# Mutating a minibinder against a DUF465 protein

The target is a DUF465 domain-containing protein from Gammaproteobacteria.

Target sequence: MLGENHSLNSDFPELKDTIAALNKNDTTFAEKAKEYEELDKEIRVLELKDAPIDDEAMHQLKHDRAVLKDVLYQRLLSESK

Starting binder: SMAKKVMKKLSKENLEILKKFAKAAGAGEDDEDLLKFVRNFEANEEELKKKFSKEEMKKLYKAVYKARHARRQEILAQ

Predicted structure:
């Protein structure tokens, strides 16, 4: 079983403590972080299945992942200062 | 509700596809049941593949990922 926030901790190892704190104390952050983990897993699984959805849909998923990552990063930066 | 907002954003075709396949998987058909089916789709995927053609499954895959995209947009709007 993958650990919670595996992708986010991998992306921002220097912010692991901040990630843990926000997951505990900020329900909006926690929901978005969980969605980031689920979306990253979804993309990786689809890539292994020889992409049963079209290229436009796959590009949209990857764009959504990038947007969600940036939103999470900006929140982490604001908290860690 | 989140489920209602998500299903409202779907095309009529995609919503009917979700209802059909949720029913075939033994799930309920209200908005909450459909969202649960969408989020837990992989648990039903192999059984549904036994019952439906490759072309029908391709339509289902698209409907599921459209619903998941709609849900993500609602989460980001919070």

All structures and binding effects described here are computed, and would need confirmation by experiment.

## 1. Y61→H

Y61, in the binder's fourth helix, rests against P52 in a target loop. If histidine is introduced here, predicted binding stays about the same as for the parent, the best design so far.

H61 only grazes target I53. A smaller ring appears tolerable at this position, but offers no advantage, and the parent stands.

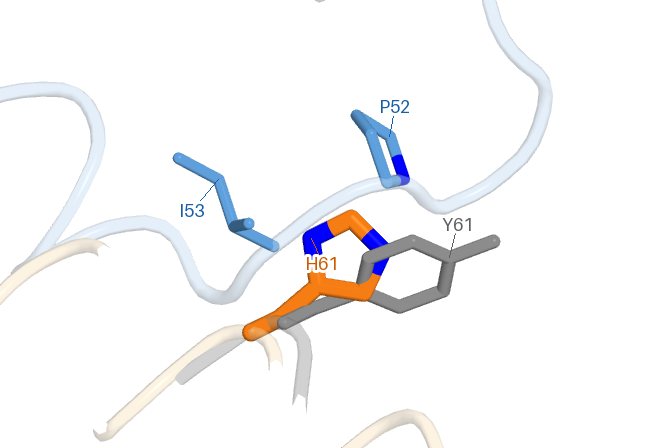
Y61→H beside target P52 and I53, with the old side chain gray, the new one orange and target residues blue. Each close-up shows one of several predicted models, with close polar atoms joined by dashes; the discussion ignores those that don't recur across predictions.

## 2. R68→Y/I75→Y

In binder helix 4, R68 forms a salt bridge with target E42, while I75 lies against target E31, K32 and E35. With tyrosine at both positions, the prediction is far worse than for the parent.

The candidate cannot be placed reliably on the target, so its contacts are unknown. Loss of a charge pair and crowding by a large ring are both plausible causes, and the two mutations cannot be judged separately. Neither is kept.

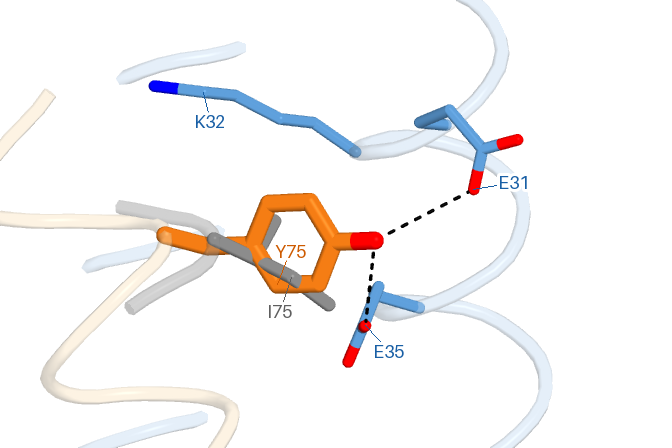
I75→Y with target E31, K32 and E35.

## 3. Q73→Y

Binder Q73, also in helix 4, makes marginal contact with target D64. The modelled interface with Q73→Y is likely worse than the parent's.

Y73 finds no lasting partner on the target. So small a change in contacts does not readily explain the loss. Glutamine stays.

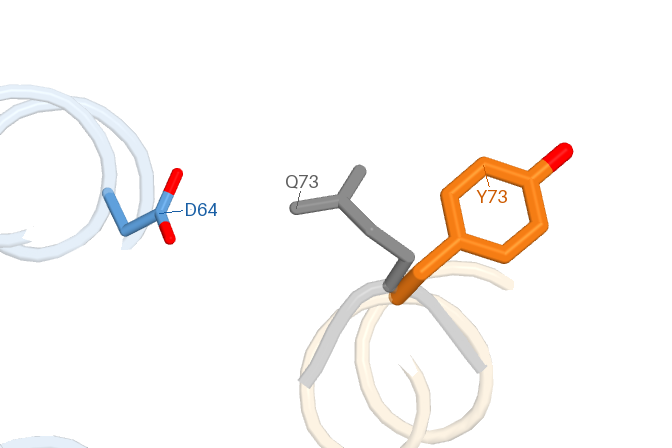
Q73→Y with target D64.

## 4. R72→E

R72 in binder helix 4 lies against target E35 and L39 and forms salt bridges with target E35, E42 and D64. R72→E is expected to make a far looser binder.

No dependable bound structure emerges. The mutation puts a negative charge where a positive one served a cluster of carboxylates, probably turning attraction into repulsion. Arginine is retained.

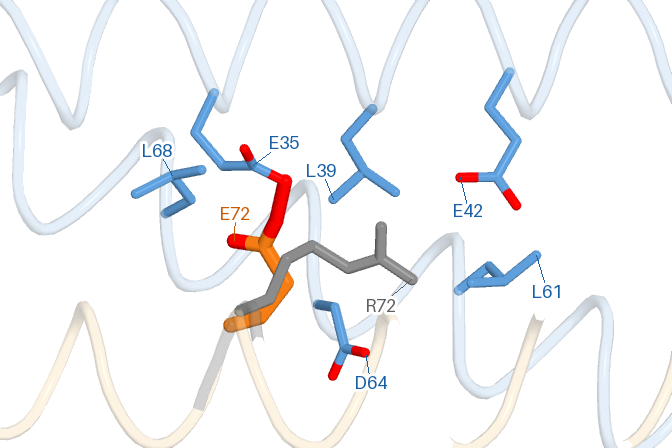
R72→E among target residues including E35, L39, E42 and D64.

## 5. L76→Y

Near the end of binder helix 4, L76 makes hydrophobic contact with target V67 and L68. In the calculations, L76→Y is predicted to weaken binding.

Y76 keeps both partners and adds a hydrogen bond to the backbone of target D64. Elsewhere, however, binder R39 loses its salt bridge to target E38, and binder E42 approaches the like-charged target E42. Accommodating the larger ring may cost more than the hydrogen bond returns. Leucine stays.

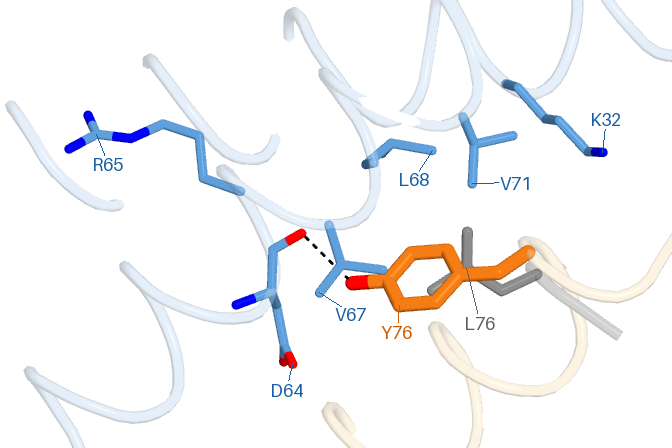
L76→Y with target residues including D64, V67 and L68.

## 6. H69→Q

H69 in binder helix 4 sits against target Q60 and hydrogen-bonds to target D64. The binder bearing H69→Q is predicted to outperform the parent, and replaces it.

Q69 only brushes those two residues, but binder R71 gains a salt bridge to target E38. The local contacts do not explain the gain, which may come from a small adjustment in how the helix sits.

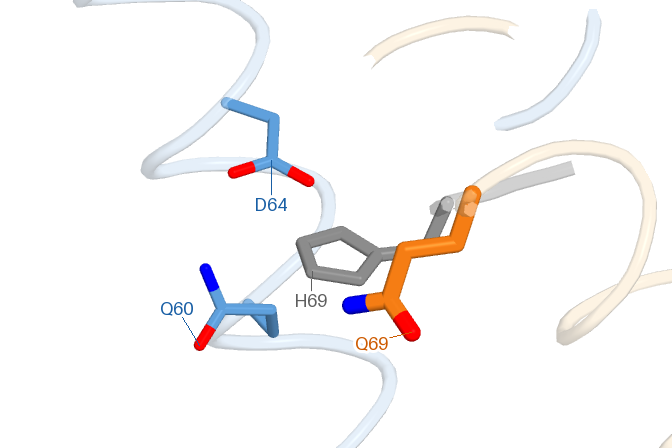
H69→Q with target Q60 and D64.

## 7. Q69→R/I75→V

This candidate changes binder Q69, in light contact with target Q60 and D64, and binder I75, which lies on target E31, K32 and E35. If both mutations are introduced, binding is expected to improve, and the pair is carried forward.

R69 settles against target Q60 and forms a salt bridge with D64. The smaller V75 keeps target E31 and E35, while binder L76 picks up target K32 and L68. Binder R68 and R72 give up salt bridges in this model. The new charge pair is an attractive explanation, but a better fit around valine could also contribute.

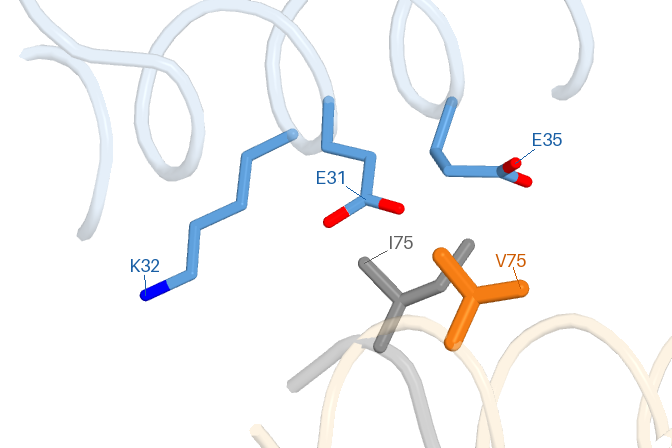
I75→V with target E31, K32 and E35.

## 8. E45→Y/Y65→F

E45 in binder helix 3 pairs with target K49, and Y65 in helix 4 covers a hydrophobic patch formed by target I53, A57 and L61. Set against the parent, the double mutation is computed to be worse.

Y45 has no stable target contact, and F65 touches target A57, Q60 and L61, leaving I53. Salt bridges also rearrange, with binder R71 trading target E38 for E31. The lost K49 pairing, the altered ring contacts or both may be responsible. The parent is unchanged.

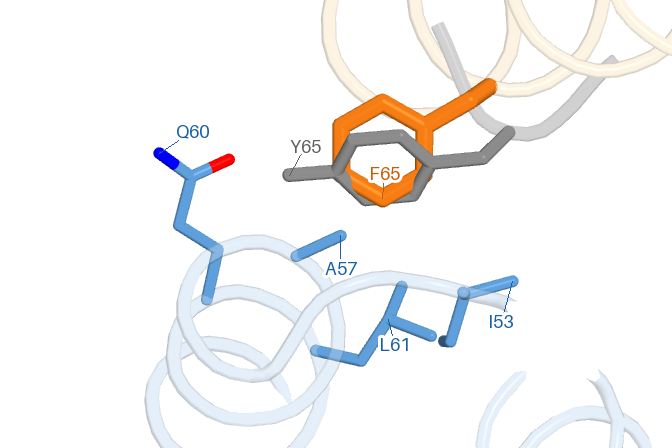
Y65→F with target I53, A57, Q60 and L61.

## 9. D30→S/Y65→F

Binder Y65, on target I53, A57 and L61, again becomes phenylalanine, now alongside a mutation of D30, a binder loop residue with no regular target partner. The predicted interface is far worse than the parent's, and the candidate is dropped.

S30 remains unengaged, and F65 keeps target A57 and L61 but again misses I53. As before, binder R71 loses target E38 and binder V75 loses target E35. The repetition suggests that the tyrosine hydroxyl helps position the helix, although Y65→F is never tested alone and D30→S could act indirectly.

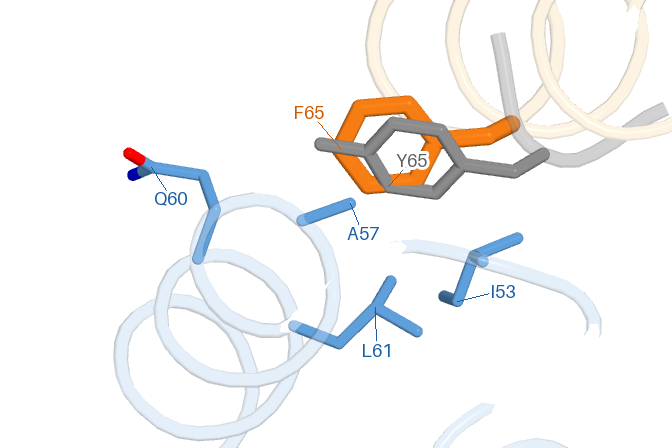
Y65→F beside target I53, A57, Q60 and L61.

## 10. Q78→K

Q78, the binder's last residue, lies just beyond helix 4 and scarcely reaches target E31. Q78→K is predicted to make a tighter binder, which becomes the parent.

K78 forms a salt bridge with target E31. A flexible, positively charged side chain seems well suited to this acidic edge of the site, adding an interaction without displacing others.

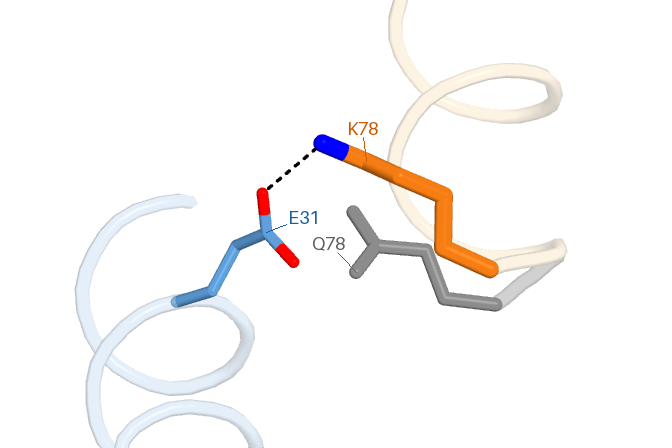
Q78→K with target E31.

## 11. L76→T

In the current parent, binder L76 contacts target K32, E35 and L68. The calculations predict that L76→T leaves binding essentially unchanged.

The shorter, more polar T76 keeps target K32 and E35 but no longer reaches L68. That contact appears dispensable, and the position seems to accept a smaller residue more readily than the bulky tyrosine tried earlier. With nothing gained, leucine remains.

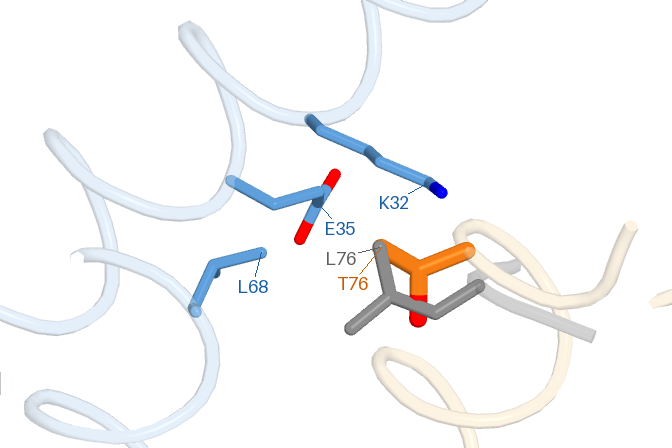
L76→T with target K32, E35 and L68.

## 12. R71→I

R71 in binder helix 4 forms salt bridges with target E35 and E38. The binder bearing R71→I is predicted to underperform the parent.

I71 makes only glancing contact with target E35. Binder R39 switches from target E38 to E35, and binder Y65 loses target I53. A short hydrocarbon side chain cannot pair with carboxylates, which probably accounts for the decline. Arginine stays.

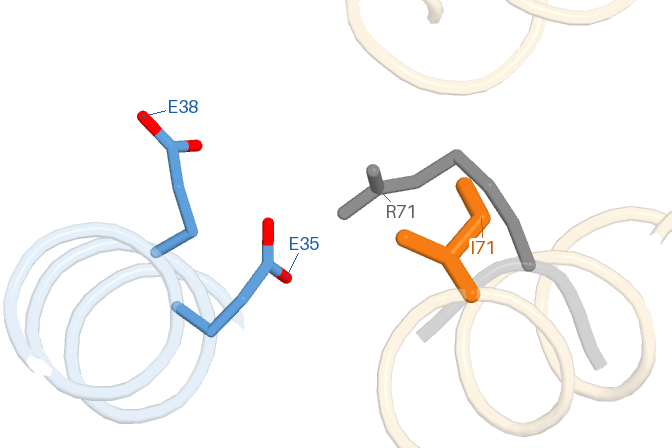
R71→I with target E35 and E38.

## 13. E42→K

The binder's E42, in helix 3, lightly touches target V45. If lysine takes its place, binding is expected to weaken.

K42 holds no target contact, and binder R39 now lies near the like-charged target K34. That repulsion may contribute, and extra positive charge appears to be of little use without an acidic partner. The mutation is discarded.

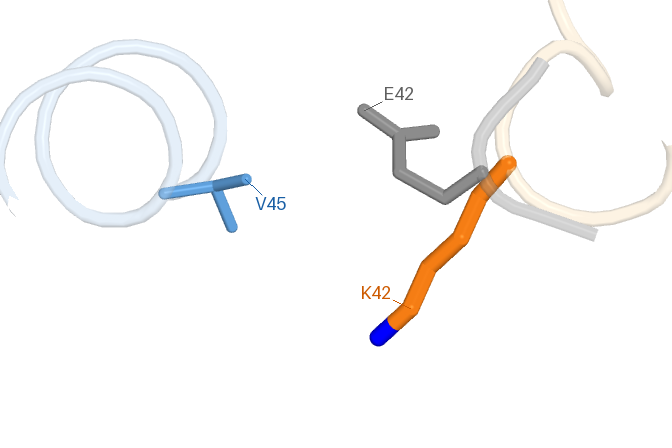
Binder E42→K with target V45.

## 14. G28→S

G28 lies in a binder loop and has no persistent contact with the target. With G28→S, candidate and parent are computed to be about equivalent.

Serine is likewise unengaged, consistent with a position outside the interface that can accept a small side chain. Glycine is kept.

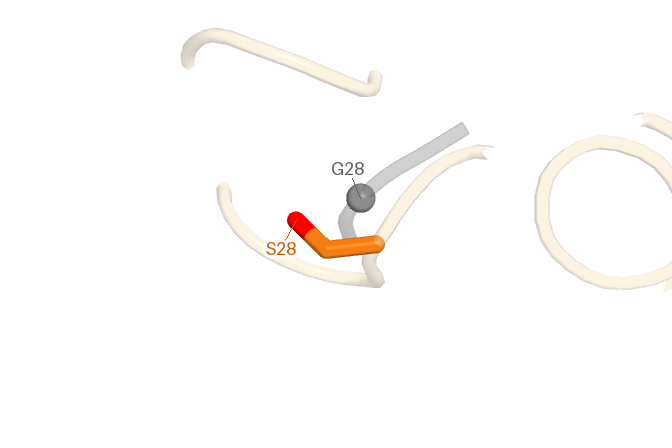
G28→S, with no target residue near enough to be drawn.

## 15. Y61→K

Lysine replaces the ring of binder Y61, which rests on target P52. The modelled interface is likely far worse than the parent's.

K61 finds no stable partner and the binder shifts, separating its Y65 from target I53 and its R71 from target E38. Aromatic rings often stack well on proline. Since histidine was tolerated earlier even without that contact, a ring near this loop may matter more than the exact pairing. Tyrosine stays.

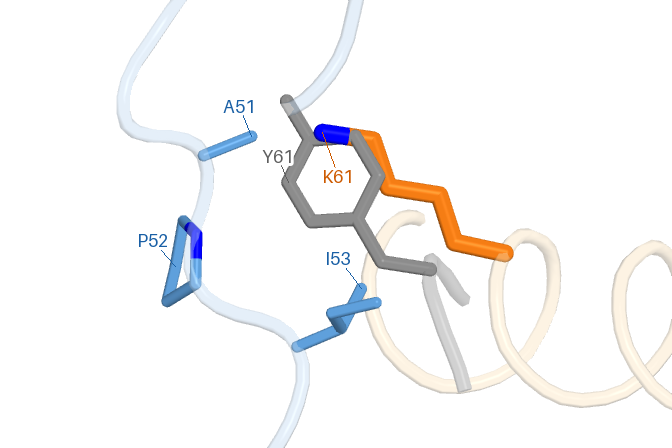
Y61→K with target A51, P52 and I53.

## 16. K58→Y

K58 in binder helix 4 skims A51 and P52 of the same target loop. K58→Y is expected to make a much looser binder.

Y58 does lie against target P52, but contacts farther along the helix disappear: binder Y65, R68 and R71 lose target I53, E42 and E38, respectively. The local gain may come at the expense of the helix's overall fit, and it is not carried forward.

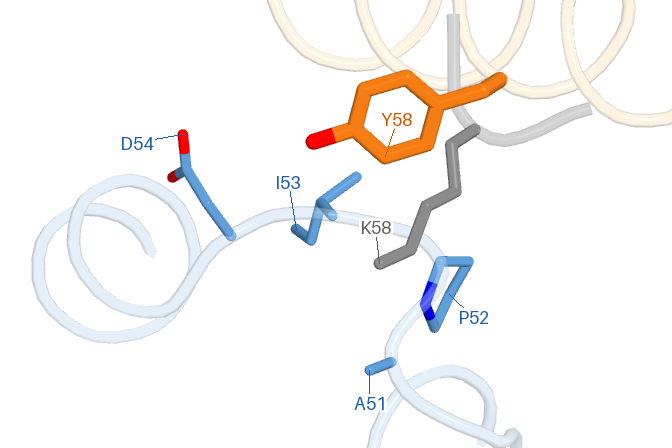
K58→Y with target A51, P52, I53 and D54.

## 17. R39→L/Y65→R

R39 in binder helix 3 pairs with target E38, while binder Y65 covers target I53, A57 and L61. Together, the mutations are predicted to weaken binding greatly.

The binder adopts a different placement. L39 has no lasting contact, and R65 lies away from the hydrophobic patch, pairing with target E31 and E38 beside the like-charged K34. The patch probably suits a charged residue poorly, though the loss of R39 may share the blame. Both mutations are dropped.

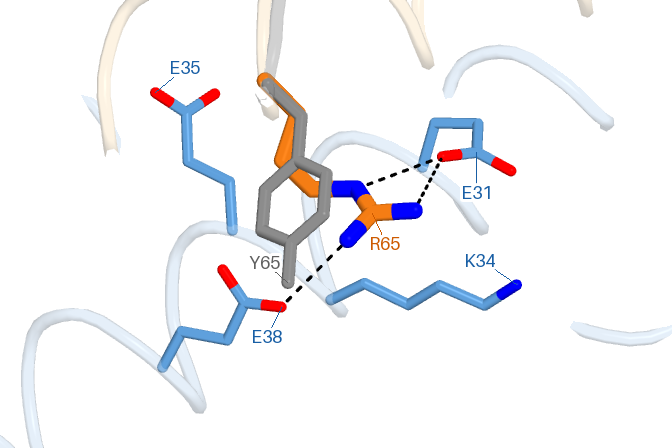
Y65→R with target E31, K34, E35 and E38, the old binder superimposed on the new placement.

## 18. R69→V

Binder R69 runs along target Q60 and pairs with target D64. The binder bearing R69→V falls far short of the parent in the prediction.

V69 holds neither partner, and binder V75 and L76 lose contact with target E31 and E35, respectively. Histidine, glutamine and arginine all offer polar groups and more reach than valine, which suggests that both properties matter here. Arginine is retained.

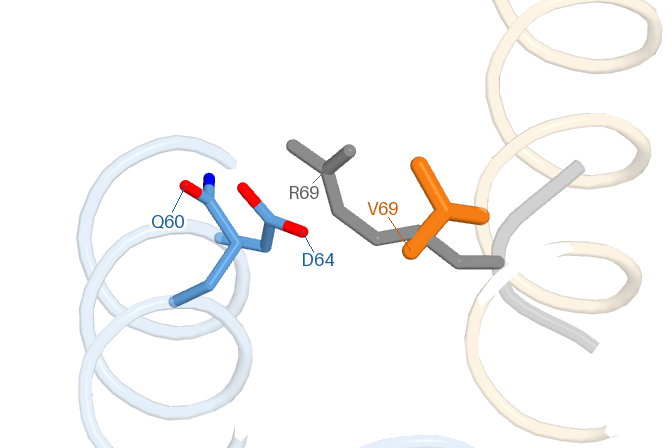
R69→V with target Q60 and D64.

## 19. K58→L

Binder K58, at the fringe of target A51 and P52, now becomes leucine. If this mutation is introduced, predicted binding weakens.

L58 rests on target P52, while binder R39 approaches target K34, as it also does with Y58. Neither replacement profits from closer contact with the proline, so lysine's charge or flexibility may help in a way the contacts do not show. Lysine stays.

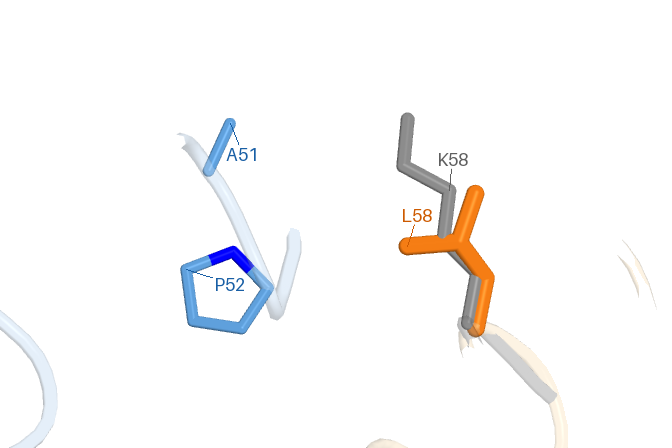
K58→L with target A51 and P52.

## The final design and what the target favors

The best design is candidate 10, which carries H69→R/I75→V/Q78→K relative to the start. It is predicted to bind far better than the starting binder, with a confidently modelled interface.

Final binder: SMAKKVMKKLSKENLEILKKFAKAAGAGEDDEDLLKFVRNFEANEEELKKKFSKEEMKKLYKAVYKARRARRQEVLAK

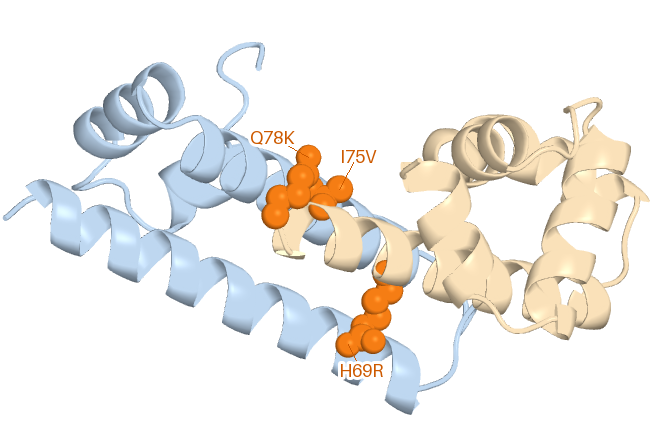
The final complex, with the target pale blue, the binder pale orange and side chains that differ from the start as orange spheres.

The predictions favor a binder whose fourth helix presents long, positive side chains to the target's acidic helical surface. Binder R69 pairs with target D64, R71 with target E35 and E38, R72 with target E42 and D64, and the terminal K78 with target E31. Binder R68 lies against target E42. From helix 3, R39 and E45 pair with target E38 and K49, though none of these last three binder residues is mutated alone.

Nonpolar contacts complete the site. The models favor a ring at binder position 61, near target P52, and probably tyrosine at 65, over target I53, A57 and L61. Modest side chains suit the end of the helix: valine at 75, and leucine or threonine at 76.

The predictions argue against reversing the charge at binder positions 42 or 72, placing short hydrophobic residues at 69 or 71, putting lysine at 61 or leucine at 58, and introducing tyrosine at 58, 73 or 76. An added local contact is not enough on its own, and has to be weighed against what changes across the rest of the interface.